Shaping a minibinder against translation initiation factor IF-3

The binder covers a patch of translation initiation factor IF-3, from Candidatus Collierbacteria, where a helix and its preceding loop lie beside a strand and turn. The patch mixes hydrophobic side chains, charged groups and accessible backbone. The binder is a minibinder of 64 residues with three helices.

Target sequence: MKFYATNQFIKALEMRVVDETGKQVGLMSKSEALKIAQGRGLDLVEIAPMAKPPVAKIIDFKKFKYLEAKKDRDGKAASGKVEIKEIRFSPFIGQGDMDTRLERIKDILGDGDRVKIVVKFTGRQITKVEFGHDLIKKIMSGLEGMATADGVAKLQGKQLFLILNPSKKANTTKK

Starting binder sequence: SRADEEFRREIEGYSPEEIEQSIRLYQSWLEYLRRMLPKAADPQEVRELIAQTQRHLAMLYAAQ

Predicted complex (target, then binder):
Amino acid sequence: MKFYATNQFIKALEMRVVDETGKQVGLMSKSEALKIAQGRGLDLVEIAPMAKPPVAKIIDFKKFKYLEAKKDRDGKAASGKVEIKEIRFSPFIGQGDMDTRLERIKDILGDGDRVKIVVKFTGRQITKVEFGHDLIKKIMSGLEGMATADGVAKLQGKQLFLILNPSKKANTTKK
Amino acid sequence: SRADEEFRREIEGYSPEEIEQSIRLYQSWLEYLRRMLPKAADPQEVRELIAQTQRHLAMLYAAQ
Repeated sequence: MKFYATNQFIKALEMRVVDETGKQVGLMSKSEALKIAQGRGLDLVEIAPMAKPPVAKIIDFKKFKYLEAKKDRDGKAASGKVEIKEIRFSPFIGQGDMDTRLERIKDILGDGDRVKIVVKFTGRQITKVEFGHDLIKKIMSGLEGMATADGVAKLQGKQLFLILNPSKKANTTKK
Repeated sequence: SRADEEFRREIEGYSPEEIEQSIRLYQSWLEYLRRMLPKAADPQEVRELIAQTQRHLAMLYAAQ
């Protein structure tokens, strides 16, 4: 997340001020802008330091950081800069390792990224693909609708893989 | 296809045991795909995977 100068740390002496809805308040000095923000119990945030004059917003800084983090996540999806992150599994993974990797998958999906689940078949005892499919079913059940599969799982070499997209549920935060 | 070429190159480095294991794995995969075809939401995708699997099995048999 980008760092923003706030309140007394703003170096500009004059700025265009907008309120939290984006409505123009006016062109004024830093001291005038601070008085207005303080009078409203809010912060002054320099949102466009490179503008002429610089632009500042009167808003609760905690709320501003939340909105900026949300915008970055939504912009990632819209810009097509979604990454695919690979998570590898053995067909016989233990439950503790499974739970840990499920939490990582949930975090990745919550960030708006795609996940490539890879089940690697190694050793002489693993020649039945059903072990990989059973594992994938277990993973999907553990994600509880946070992901949608991108087609069916596919075998390439000794790897069974499935690409997951975040669902609307994955982007929903608890209130 | 790109997947076919990658597979051909990969199996060039396989030992005889790896070839045999891969044949068993791909036979299991083919059997699975055939069982799932009647239930598939996208039957054309499954048919393409069956065809690819058959081509990969042919490469493995030739490498035996």

All structures and effects described here are computed, and none has been confirmed by experiment. Each variant is made from the running best, initially the starting binder, and compared with it.

For the Q21R variant, the interface is predicted to bind worse. Binder Q21, in helix 2, rests against target R124. Arginine keeps that contact but brings a positive charge close to target K158, so repulsion may contribute to the loss. The replacement is set aside.

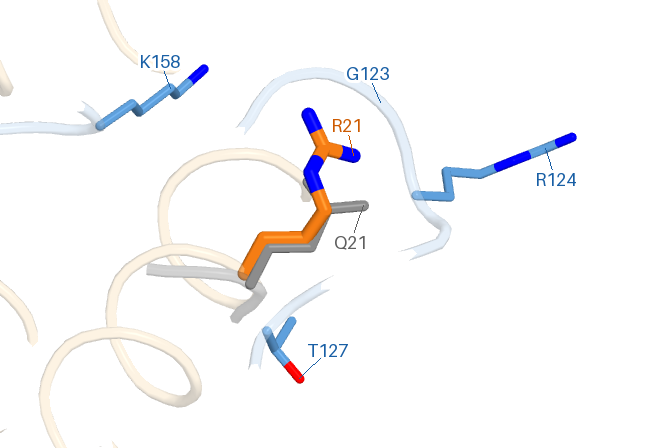
Q21R near target G123, R124, T127 and K158, with the old side chain gray, the new one orange and target residues blue. Here and below, any dashes link polar atoms that lie close in one sampled model; some don't hold up in repeat predictions, and the text doesn't count them.

Y26M is expected to weaken binding. Further along helix 2, binder Y26 lies against target L155 and G157 and hydrogen-bonds to the G157 backbone. Methionine, which has no hydroxyl, retains only the L155 contact. Elsewhere, binder S28 gains packing against target V129 while Q21 leaves target R124. Tyrosine stays.

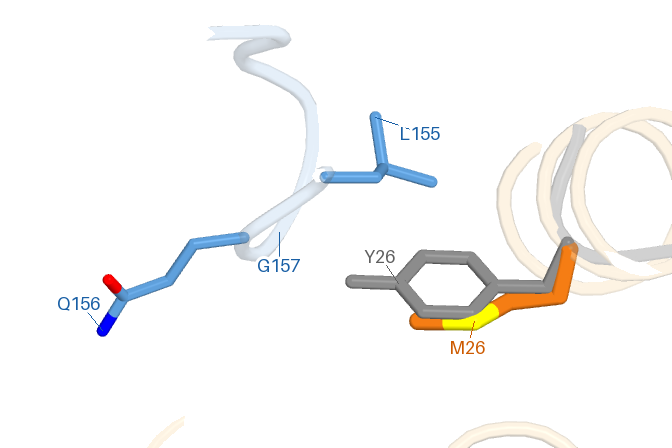
Y26M beside target L155, Q156 and G157.

With Y26N in place, predicted binding is weaker than for the running best. The short asparagine gives up the tyrosine's contacts with target G157 and only grazes L155. Binder S28 and M36 settle against target V129 and V152, respectively, but binder W29 loses V129. This replacement is also dropped.

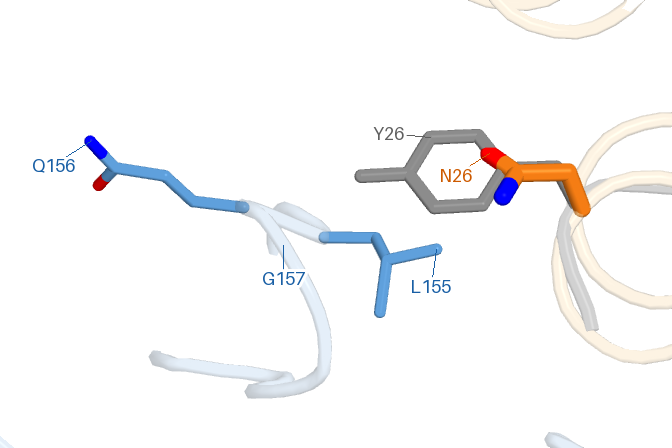
Y26N with target L155, Q156 and G157.

The A3Q variant has computed binding on par with that of the running best. Binder A3, in helix 1, forms a backbone hydrogen bond to target Q156, whereas glutamine makes no lasting contact. A new salt bridge between binder E17 and target R124 may offset the loss. Alanine is retained.

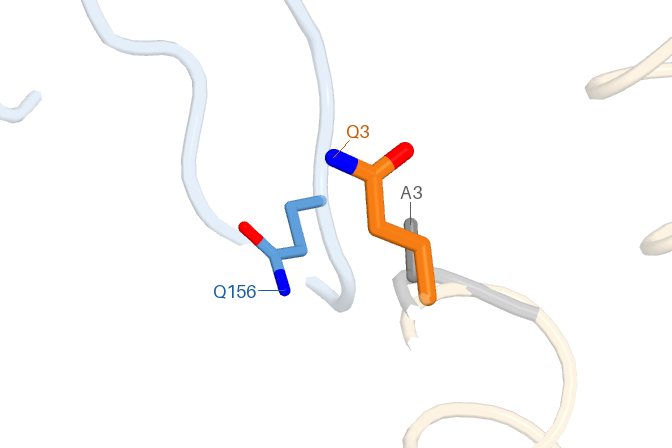
A3Q near target Q156.

W29E appears in the model to improve binding. Binder W29, in helix 2, spreads across target V129, K154, L155 and L160. Glutamate keeps the V129 and L155 contacts and adds a hydrogen bond to target H133, which suggests that a polar tip suits this spot better than a broad ring.

Other contacts shift too. Binder S28 meets target V129, and binder E45 lies against G151 and hydrogen-bonds to the V152 backbone, while binder Y14 leaves target K158. The W29E variant becomes the running best.

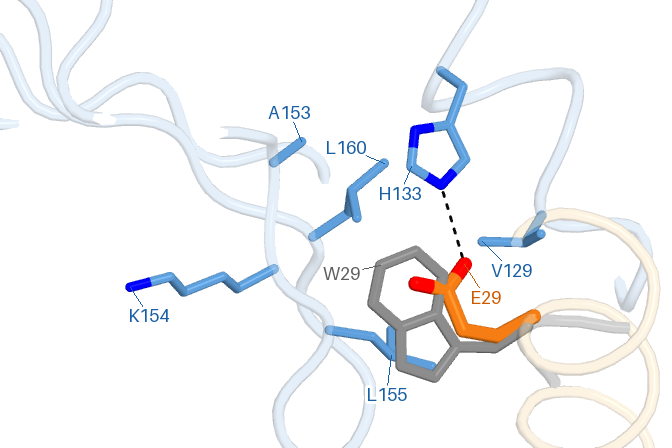
W29E among target V129, H133, K154, L155 and L160.

The prediction for E18K is no change in binding. Binder E18, early in helix 2, forms a salt bridge with target K158. Lysine merely packs against that residue, and binder Q21 picks up a hydrogen bond to it. The salt bridge thus seems replaceable, although E18 is kept.

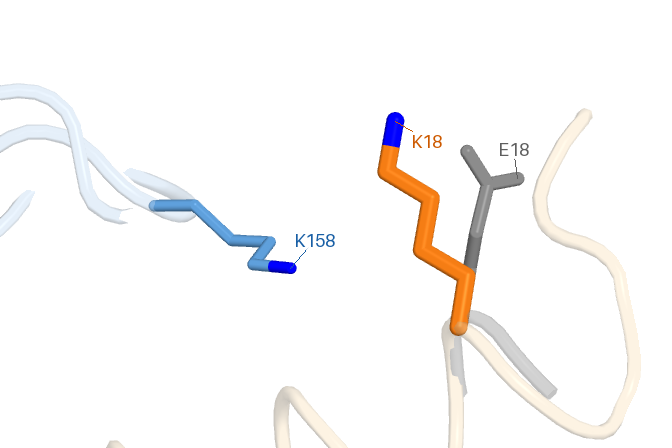
E18K next to target K158.

For the R35L variant, the modelled interface binds no differently. Binder R35, late in helix 2, pairs with target E130, while leucine finds no stable partner. Salt bridges exposed to water often contribute little, which may be the case here. Arginine remains.

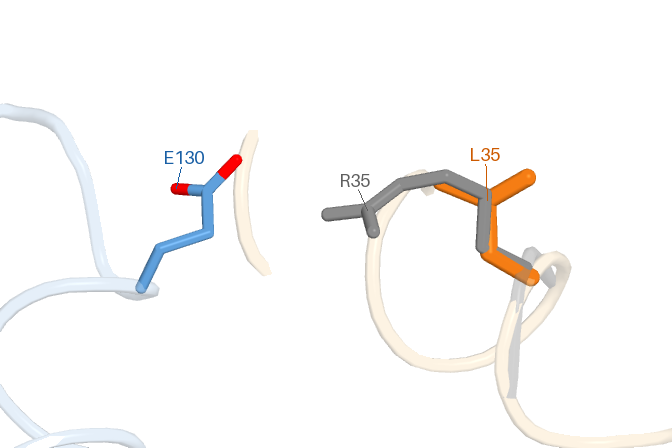
R35L near target E130.

E6Q is expected to leave binding as it is. Binder position 6, in helix 1, only brushes target Q156 with either side chain, so its charge probably matters little. The replacement is not adopted.

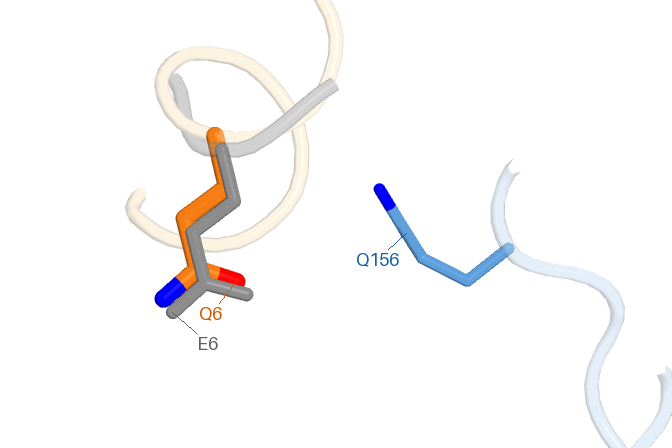
E6Q beside target Q156.

With F7S in place, predicted binding is about the same as for the running best. The ring of binder F7, in helix 1, rests on target G157, and the small serine loses that contact. Target K158 also trades its salt bridge with binder E18 for a hydrogen bond with Q21. The ring seems dispensable, but the running best is unchanged.

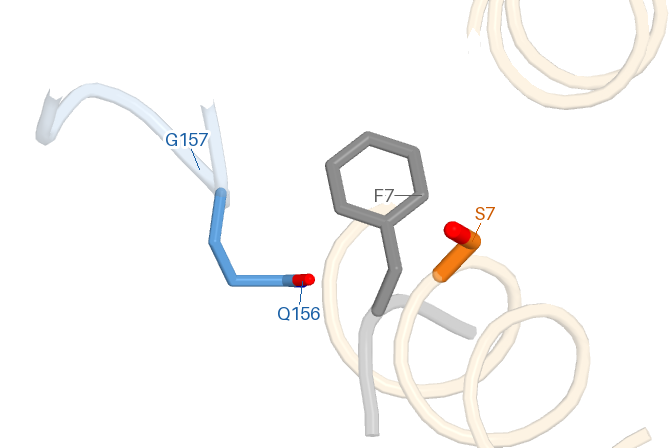
F7S near target Q156 and G157.

Computed binding for the E29Q variant matches that of the running best. Like glutamate, glutamine lies against target V129 and L155 and hydrogen-bonds to H133, although binder L25 loses its packing on V129 and L155. Length and hydrogen bonding therefore seem to matter more than charge at binder position 29. Glutamate stays.

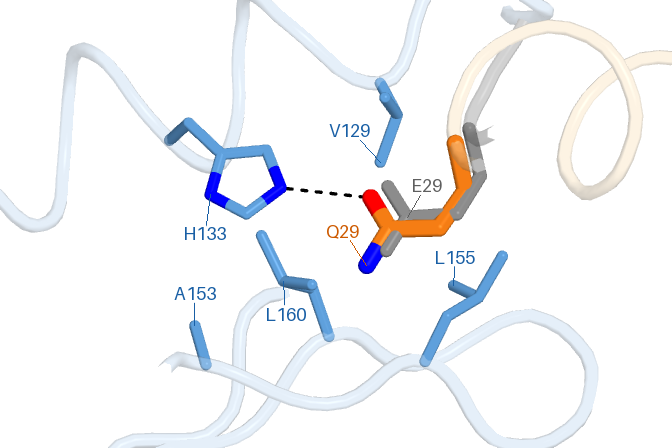
E29Q among target V129, H133 and L155.

M36Y appears to have no effect on modelled binding. Binder M36, in helix 2, scarcely reaches target V152, while the larger tyrosine packs against it. The added contact brings no evident benefit, and methionine is retained.

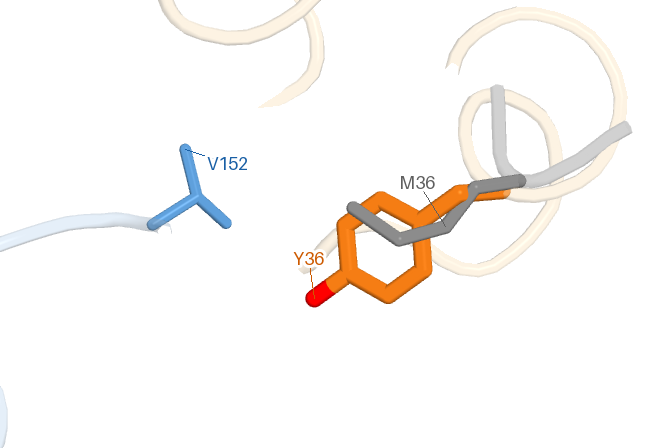
M36Y beside target V152.

The prediction for E45D is a loss of binding. Binder E45, in helix 3, lies along target G151 and V152 and hydrogen-bonds to the V152 backbone. Aspartate has the same charge but is one methylene shorter, and it only skims G151. Reach is the likely problem, and a new hydrogen bond from binder Q21 to the backbone of target G123 does not make up for it. E45 is kept.

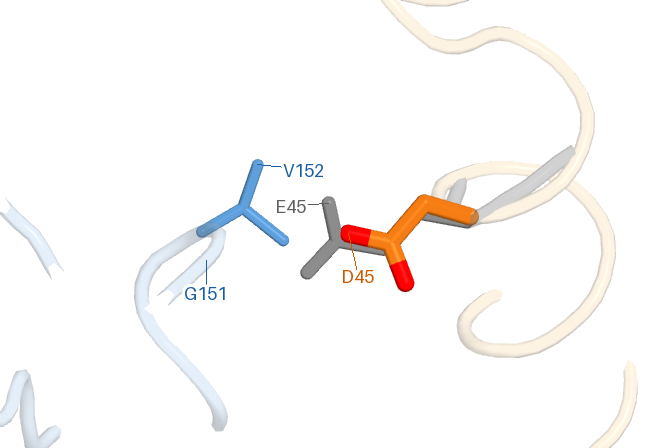
E45D with target G151 and V152.

For the Y26Q variant, the interface is predicted to bind better. Glutamine gives up the tyrosine's packing and backbone hydrogen bond, touching target L155 and G157 only lightly. Binder Y14 regains target K158 and binder S28 meets K128, while binder L49 loses V152.

These contacts do not readily explain the gain. Methionine and asparagine fared worse at this position, but they were tried alongside W29, so the surroundings may matter as much as the side chain. Y26Q joins W29E in the running best.

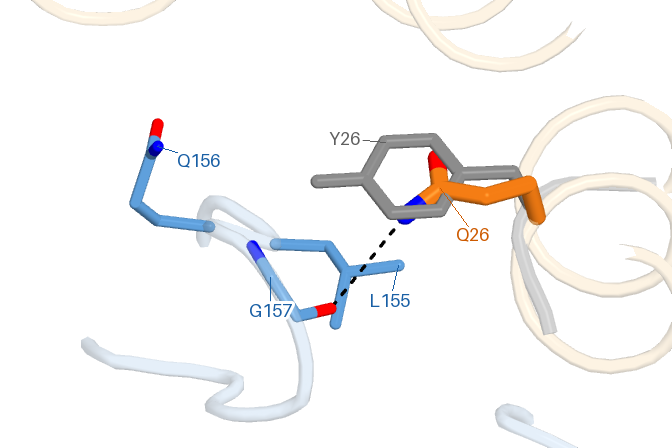
Y26Q beside target L155, Q156 and G157.

E10R is expected to weaken binding greatly. Binder E10, in helix 1, makes only glancing contact with target G157 and K158. With arginine, the complex has no reliable modelled arrangement, so new contacts cannot be described. A longer, positive side chain near K158 could cause crowding or repulsion, but that is conjecture. The variant is discarded.

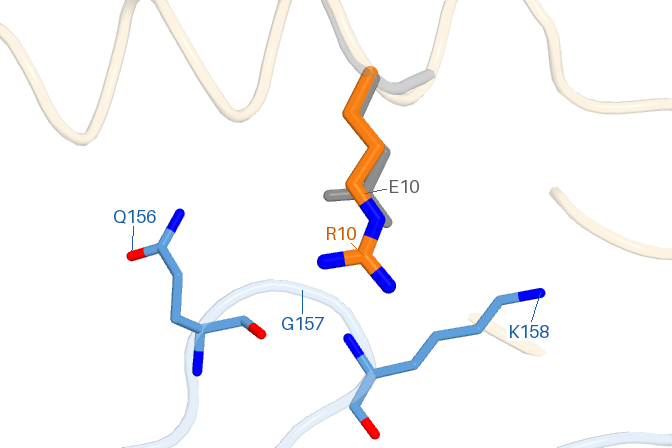
E10R laid onto the earlier design's pose, near target Q156, G157 and K158.

With E29S in place, predicted binding is weaker than for the running best. Serine hardly reaches target V129 and L155 and loses the hydrogen bond to H133, though binder Y32 gains contact with V129. Taken with tryptophan and glutamine, this suggests that binder position 29 needs both a polar end and enough length to deliver it. Glutamate remains.

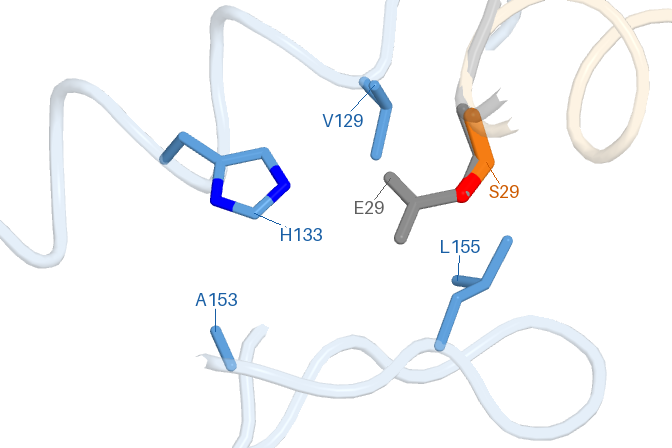
E29S among target V129, H133 and L155.

The Q26R variant has computed binding far weaker than that of the running best. Arginine packs against target L155 and hydrogen-bonds to the G157 backbone, much as tyrosine did. However, binder A3, F7 and Y14 lose their contacts with target Q156, G157 and K158, respectively. The long, charged side chain may gain its own contacts by displacing helix 1 and the following loop. Q26 is kept.

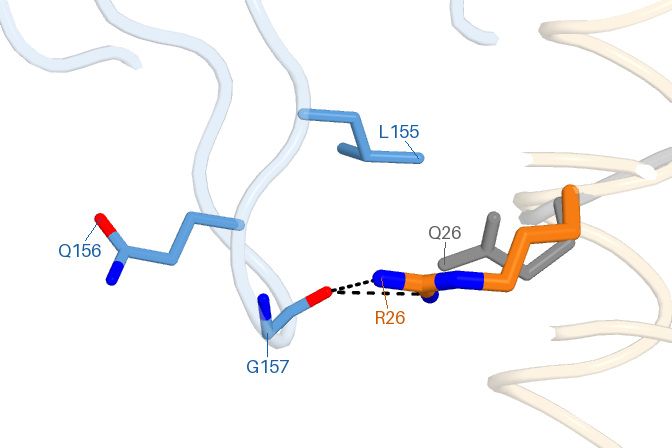
Q26R near target L155, Q156 and G157, with the old binder laid onto the new pose.

Q21R, now made alongside E29 and Q26, appears in the model to improve binding. Where glutamine rests on target R124 alone, arginine also lies against T127, and binder S28 loses target K128. The like charge near target K158 is still present, but the T127 contact, absent when Q21R was made in the starting binder, may outweigh it. The same replacement can thus have opposite effects in different backgrounds. Q21R enters the running best.

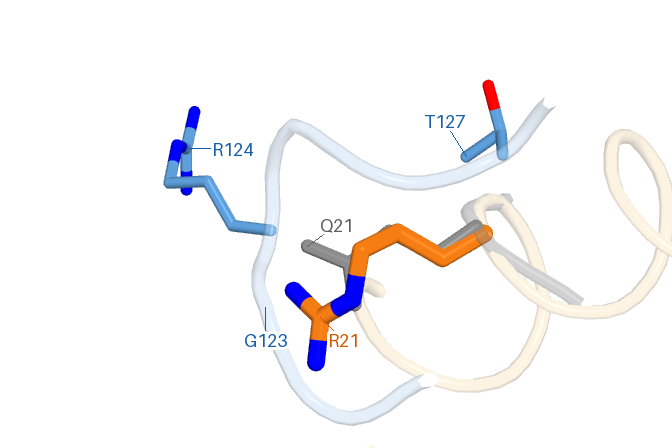
Q21R beside target G123, R124 and T127.

The prediction for L25Y is a large loss of binding. Binder L25, in the middle of helix 2, nestles among target F121, T127, V129 and L155. The tyrosine variant yields no trustworthy model of the complex. Its bulkier ring and hydroxyl plausibly fit poorly in this largely hydrophobic hollow, and leucine stays.

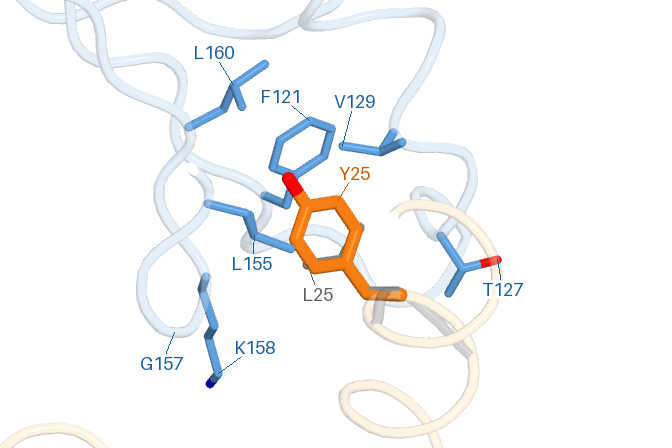
L25Y laid onto the earlier design's pose, among target F121, T127, V129 and L155.

The best design overall carries Q21R/Y26Q/W29E. It is predicted to bind far better than the starting binder, and its interface is modelled with confidence.

Final binder sequence: SRADEEFRREIEGYSPEEIERSIRLQQSELEYLRRMLPKAADPQEVRELIAQTQRHLAMLYAAQ

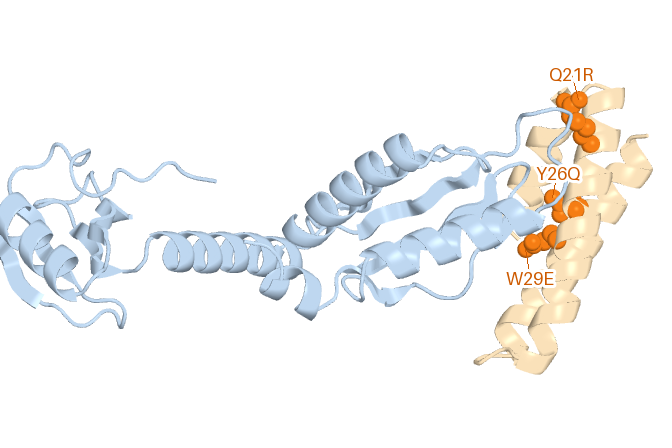
The whole final complex, with the target pale blue, the binder pale orange and side chains that differ from the start as orange spheres.

The predictions favor an interface built around binder helix 2. Position 25 suits leucine, which fills the hollow formed by target F121, T127, V129 and L155. Position 29 suits glutamate or glutamine, long enough to lie against target V129 and L155 and hydrogen-bond to H133. With E29 present, glutamine is favored at position 26, and with both present, arginine is favored at 21, against target R124 and T127. In helix 3, position 45 needs the reach of glutamate to meet the backbone of target V152.

The modelled interface tolerates the individual replacements tried at binder positions 3, 6, 7, 18, 35 and 36, even where a salt bridge is lost. The predictions disfavor shortening binder residue 29 or 45 and, in the starting background, methionine or asparagine at 26. They weigh most heavily against tyrosine at 25 and against arginine at 10 or 26, beside the target turn at G157 and K158.